User: The target is a bacterial response regulatory domain-containing protein.

Target sequence: MSAPTILVTDDDEAIREVVQMTLEIIAGWSVLTAASGAEAVEVARAHQPDAVLMDMMMPGMNGLEATAALAADETTRHIPVVLLTAKAQVDDAPGVRGVIAKPFAARELPAQMAELLGWPAP

Starting nanobody, numbered sequentially along the chain: QVQLVESGGGLVQPGGSLRLSCAASGRGFDDYTINWVRQPPGKGLEWVSGISSKGDLVVYADSVEGRFTIIRDNDKKMVYLQMTSLKTEDTAVYYCAKDKVFFFLLGGAFTSEGQGTQVTVSS

Folding the sequences together gives this model.
């Protein structure tokens, strides 16, 4: 069984780098990155990750808009999205599998994602 | 360019608590990650904790995980390190340092810009 692939979407380069390192080293997952909501939609369509970790607050297309775009497209609507947000009330929006509250600790992120996604604990 | 000044150090008993402050002046504070690094007596610099520019992501060295908490307040241009369950091995001069990414966590070189703040954990 191959490792799952996570698309990590955040406009903050420092967050993308640390989250990628953490998921790869601690969980053994494969990681793709996107710096914007629009890029996340494009990468998800092209590369079909097993899940998306999506920052809520990004310039241009925000995380909720990107999640809605993924949910509206037949080729990506099956991909679960976990939002990073301060706003817990968005967890029932179309396409949202769950939310992780900010601030988040890098070390805890793999276990939090696995629980929300129904995956084996890393 | 942003300049950082550390404060809040002191003498404390093992098991005690202390809160360090990192006050910023100048422009651009909101554009940087902020990291705490420390220098134990007679030893080199050791990265302790970092926080992303907007405070969304926090990271900790294994040696301090569960005991230290990093917080930032960008409106007040402050970063704090709340230390609890202090041990004698936490004795060090503590520095805060800016970075665009978490370069120090990834093994990059640290250059001290401030004088740091002394934390001494001793009976």
């Amino acid at each position: 069984m191959s490792a799952p692939t996570i698309l990590v979407t955040d406009d903050d380069e420092a967050i993308r780098e640390v989250v990628q390192m953490t998921l790869e080293i601690i969980a053994g997952w494969s990681v793709l990155t996107a710096a914007s909501g629009a890029e996340a939609v494009e990468v998800a369509r092209a590369h079909q990750p097993d899940a998306v970790l999506m920052d809520m607050m990004m310039p241009g297309m925000n995380g909720l808009e990107a999640t809605a775009a993924l949910a509206a497209d037949e080729t990506t609507r099956h991909i679960p999205v976990v939002l990073l947000t301060a706003k817990a009330q968005v967890d029932d929006a179309p396409g949202v599998r769950g939310v992780i509250a900010k601030p988040f600790a890098a070390r805890e992120l793999p276990a939090q994602m696995a629980e929300l996604l129904g995956w084996p604990a890393p | 360019q942003v300049q950082l000044v550390e404060s809040g150090g002191g003498l404390v008993q093992p098991g005690g608590s202390l809160r360090l402050s990192c006050a910023a002046s100048g422009r651009g504070f909101d554009d940087y990650t902020i990291n705490w690094v420390r220098q134990p007596p007679g030893k080199g610099l050791e990265w302790v904790s970092g926080i992303s520019s907007k405070g969304d992501l926090v990271v900790y060295a294994d040696s301090v995980e569960g005991r230290f908490t990093i917080i930032r307040d960008n409106d007040k241009k402050m970063v704090y390190l709340q230390m609890t369950s202090l041990k004698t091995e936490d004795t060090a001069v503590y520095y805060c340092a800016k970075d665009k990414v978490f370069f120090f966590l990834l093994g990059g070189a640290f250059t001290s810009e401030g004088q740091g703040t002394q934390v001494t954990v001793s009976s």

All structures and binding effects here are computed, with nothing measured in an assay.

What does the binder edit D56R do in the first round?

Expert: It comes out far behind in the prediction. Binder D56 forms a salt bridge with target K102 and a backbone hydrogen bond with target F104. With arginine, the binder has no reliable placement, plausibly because a positive charge now faces the lysine. The starting design remains the template, the best so far.

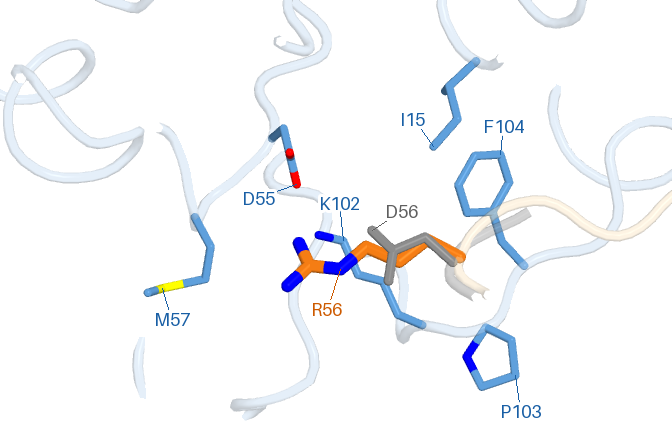
D56R laid onto the earlier pose near target D55, K102 and F104, with the old side chain gray, the new one orange and target residues blue. Only one of the repeated predictions is pictured each time, with dashes for its possible hydrogen bonds; the text counts only contacts that most of the models share.

User: What about S52W, V58L and F102I together?

Expert: The predicted effect is strongly negative. In the template, S52 rests against target I15, V58 makes backbone hydrogen bonds with target F104 and A106, and F102 covers target A14 and V18. The variant finds no convincing fit. Tryptophan may be too bulky, but this round cannot separate the edits.

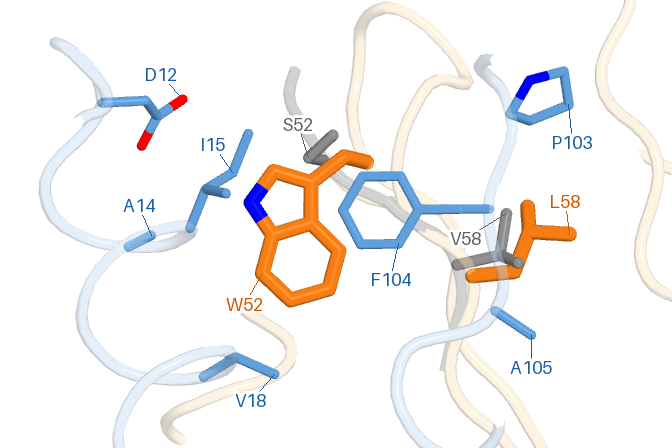
V58L and S52W near target I15, P103 and F104.

User: How does L106R fare?

Expert: It comes out ahead in the prediction and joins the template. Leucine lies against target M21, whereas arginine forms a salt bridge with target E17. Pairing with that acidic helix residue seems worth more than the hydrophobic contact it replaces.

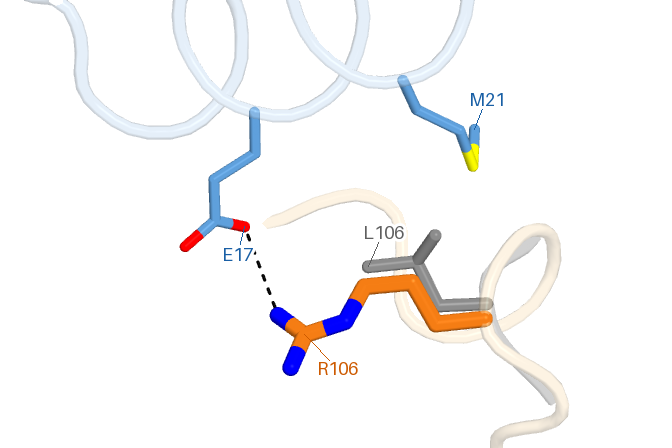
L106R with target E17 and M21.

User: And D31K?

Expert: The prediction is essentially unchanged, so the template keeps D31. Neither side chain holds a lasting contact with the target, which probably explains why reversing the charge matters so little.

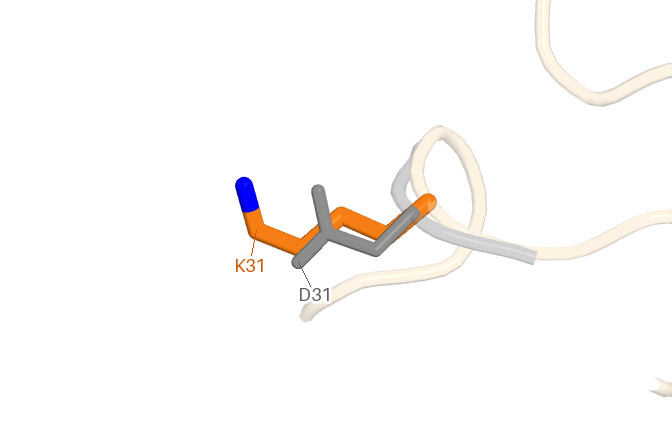
D31K, with no target residue close enough to draw.

User: What happens with D56G?

Expert: It falls behind the template in the prediction. Glycine keeps the backbone hydrogen bond with target F104 but gives up the salt bridge and packing with target K102. It also removes a negative charge near target D55, a relief that apparently does not cover the loss.

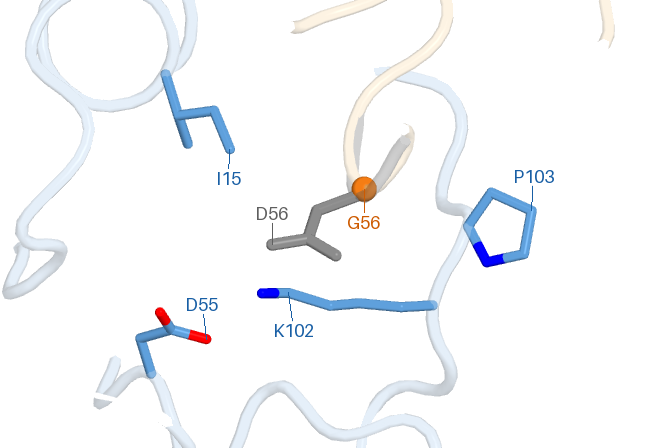
D56G beside target D55, K102 and P103.

User: What does K54Y do?

Expert: Its predicted effect is neutral, and K54 stays. The lysine only grazes target D11 and M57, and tyrosine settles against nothing, so there seems to be little lost or gained.

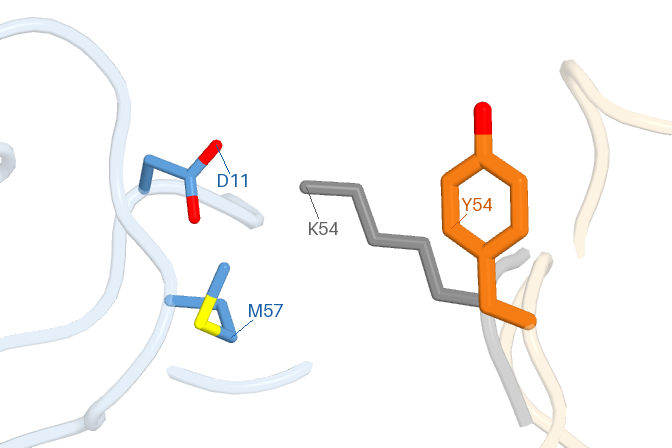
K54Y with target D11 and M57.

User: How about combining S52I, L57V and V101I?

Expert: That combination lands far behind in the prediction, with no dependable binding pose. Template L57 nestles among target I15, V18, F104 and A106, while S52 meets target I15 and V101 meets target A14. A shorter valine could underfill that hydrophobic patch, or isoleucine could crowd position 52, but their shares are unresolved.

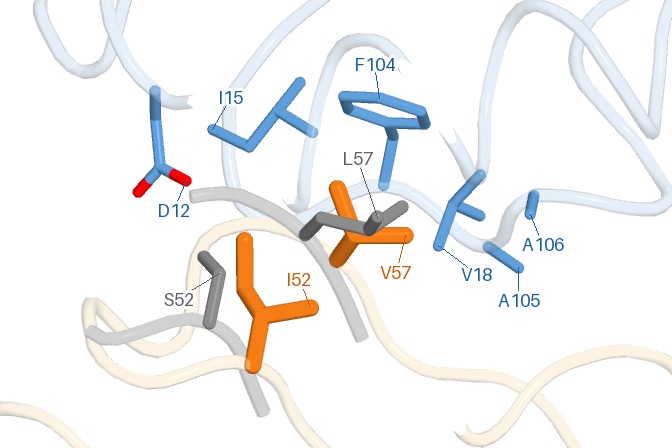
L57V and S52I among target I15, V18, F104 and A106.

User: And S52L by itself?

Expert: The predicted effect is large and negative. Serine fits against target I15, but with leucine the binder can no longer be placed with confidence. A hydrophobic neighbour would ordinarily suit leucine, so lack of room is the likelier explanation.

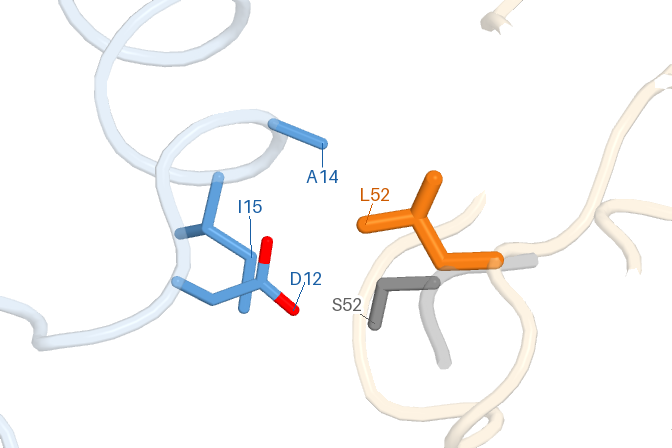
S52L near target D12, A14 and I15.

User: What comes of T33V, V58L and F104P in the binder?

Expert: Together they come out ahead in the prediction, and all three enter the template. L58 keeps the backbone hydrogen bonds with target F104 and A106, while its packing shifts from target A105 to P103. Binder position 33 only brushes target A14 before and after, and binder position 104 has no persistent contact either way. Binder V101 also loses its packing against target A14. Leucine against the proline ring is a plausible source of the gain, though no edit is isolated.

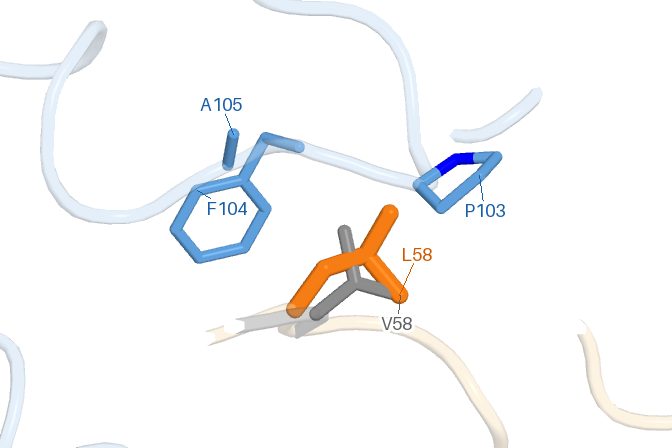
V58L alongside target P103, F104 and A105.

User: What about G55L, D56A and L57F?

Expert: The prediction puts this variant far behind, without a trustworthy pose. In the template, G55 skims target P103, D56 pairs with target K102, and L57 fills the patch around target I15 and V18. Alanine cannot form the salt bridge, and both its neighbours grow, so lost attraction and crowding may each contribute.

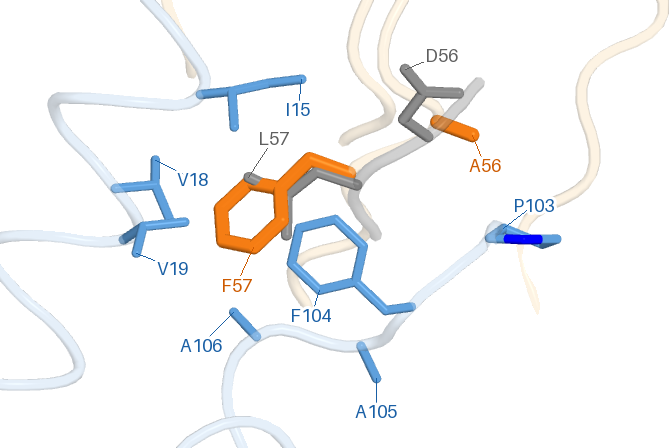
L57F and D56A laid onto the earlier pose, near target I15, V18 and F104.

User: How does V59L compare?

Expert: Its predicted effect is negative. Valine lightly touches target V18 and A106, and leucine packs more fully against V18. However, binder L58 loses its backbone hydrogen bond with target A106, and binder E65 stops packing against target R107. The longer side chain may nudge the neighbouring interface out of position.

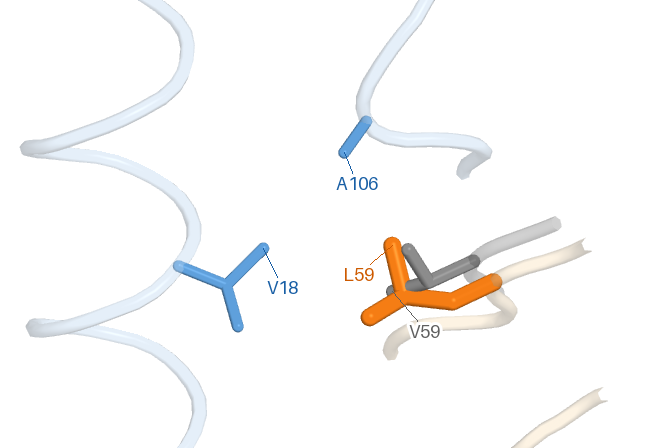
V59L with target V18 and A106.

User: What does S52Y give?

Expert: It comes out far behind in the prediction. Serine's contact with target I15 gives way to a complex with no well-defined arrangement. Tyrosine also carries a hydroxyl, which suggests that this group cannot make up for a bulky ring here.

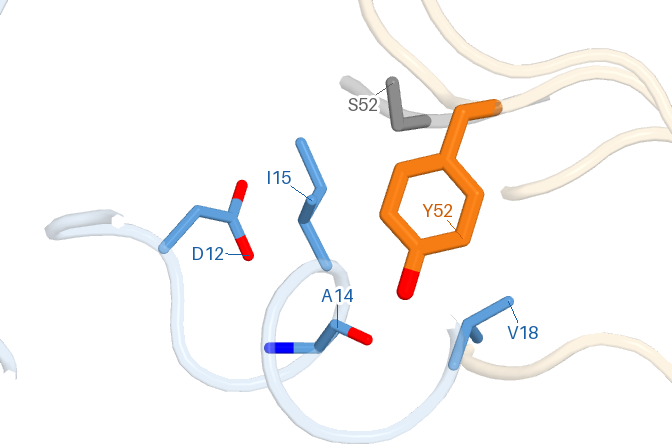
S52Y near target D12, A14, I15 and V18.

User: And V101G?

Expert: The predicted effect is positive, so G101 goes into the template. Valine at this stage only grazes target A14 and E17, and glycine only grazes A14. These contacts do not explain the gain, although glycine might let the loop adopt a more comfortable shape.

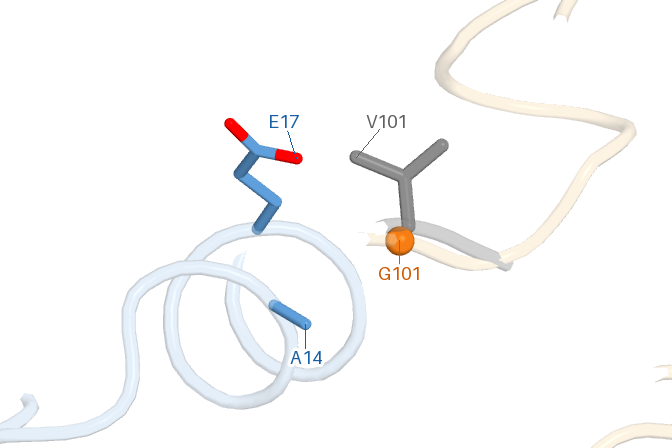
V101G beside target A14 and E17.

User: What happens with L58I?

Expert: It ends up far behind in the prediction. Isoleucine still meets target P103 and keeps the backbone hydrogen bond with target F104, but the bond with target A106 disappears. Binder D56 now sits near the like charge of target D55, and binder L105 loses its packing against target E17. Branching next to the backbone may shift this segment. Valine is also branched there and holds both bonds in earlier templates, so branching alone is unlikely to be the whole cause.

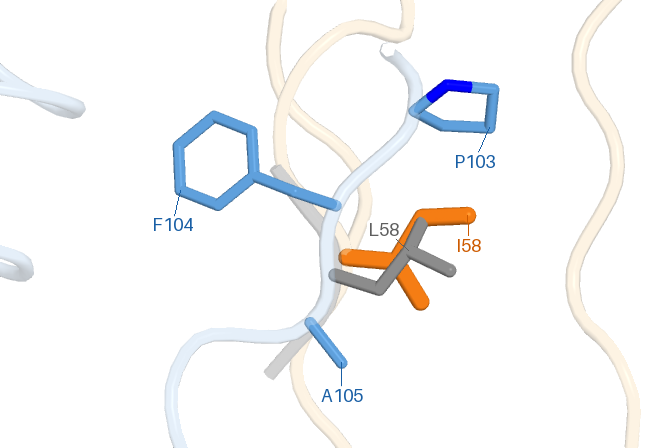
L58I alongside target P103, F104 and A105.

User: How do G55N, D56Y and K100L do together?

Expert: Their predicted effect is strongly negative, despite new contacts. In place of glycine's light touch on target P103, N55 hydrogen-bonds to target D10, D55 and K102 and lies against I15 and K102. Binder K54 gains a salt bridge with target D11, while position 100 still just brushes target A14. Y56 keeps its backbone bond and meets target P103, but loses the salt bridge with target K102. That loss, or the cost of burying polar groups, may outweigh the additions, though no single edit can be blamed.

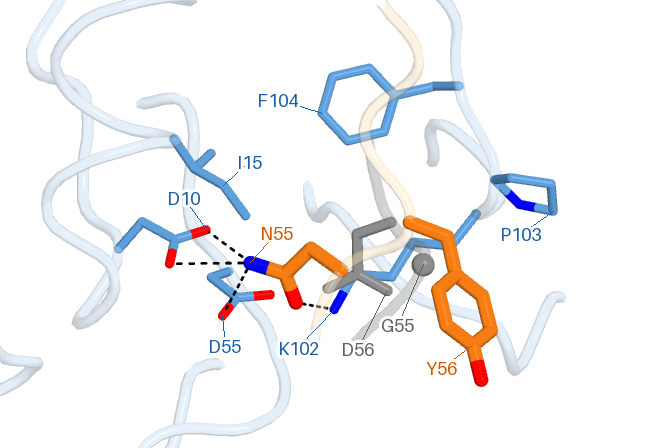
G55N and D56Y near target D10, D55, K102 and P103, with the old binder laid onto the new pose.

User: What about S52I alone?

Expert: It too comes out far behind in the prediction. Where serine sits against target I15, isoleucine leaves the binder without a credible fit. Leucine and tyrosine do the same, which points to a tight space.

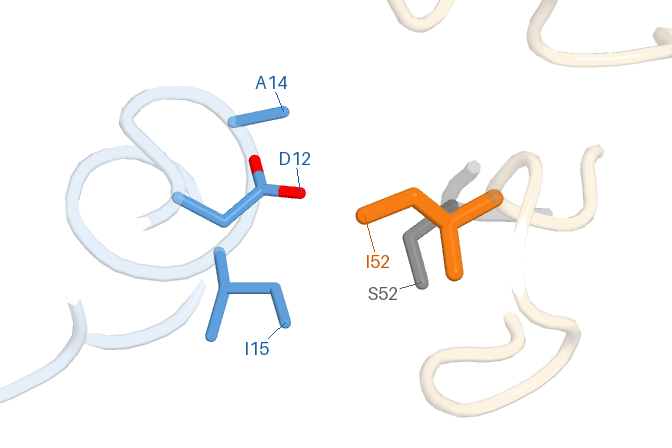
S52I near target D12, A14 and I15.

User: And R106F?

Expert: The predicted effect is negative, and R106 stays. In this template the arginine forms salt bridges with target E13 and E17, whereas phenylalanine makes no stable contact. An uncharged ring presumably has little to offer this acidic patch.

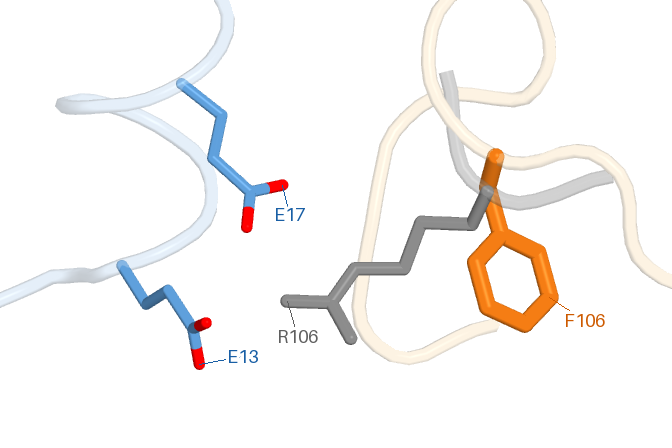
R106F with target E13 and E17.

User: Which design is best overall?

Expert: It is the template carrying T33V, V58L, V101G, F104P and L106R. It comes out far ahead of the start in the prediction, with a confidently modelled interface.

Final sequence: QVQLVESGGGLVQPGGSLRLSCAASGRGFDDYVINWVRQPPGKGLEWVSGISSKGDLLVYADSVEGRFTIIRDNDKKMVYLQMTSLKTEDTAVYYCAKDKGFFPLRGGAFTSEGQGTQVTVSS

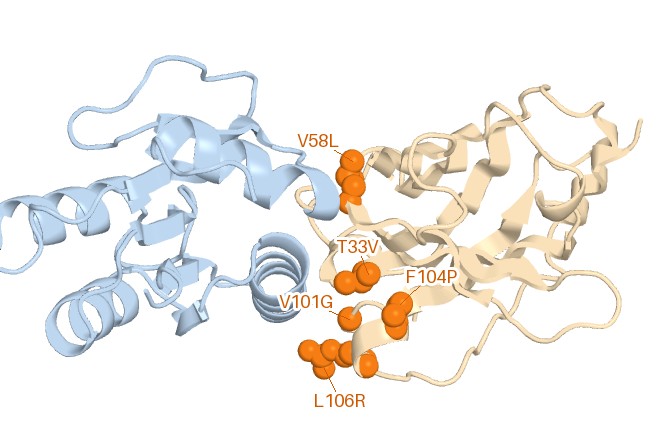
The whole final complex, with the target pale blue, the binder pale orange and side chains that differ from the start as orange spheres.

User: What does this target want from a binder?

Expert: The predictions favor a closely fitted segment at binder positions 56 to 58. Aspartate at 56 pairs with target K102, leucine at 57 fills the patch of target I15, V18, F104 and A106, and leucine at 58 rests on target P103. Backbone hydrogen bonds tie this segment to target F104 and A106, and nearby a small serine at 52 fits against target I15.

Along the target's helix, they favor hydrophobic cover beside a positive charge: binder F102 on target A14 and V18, binder L105 on target E17, V18 and M21, and binder R106 paired with target E13 and E17. Binder E65 adds packing against target R107, and glycine is preferred to valine at binder position 101.

In the binder, the predictions argue against bulk at 52, removing the charge at 56 or 106, and even modest swaps such as L58I and V59L that cost the backbone bond with target A106.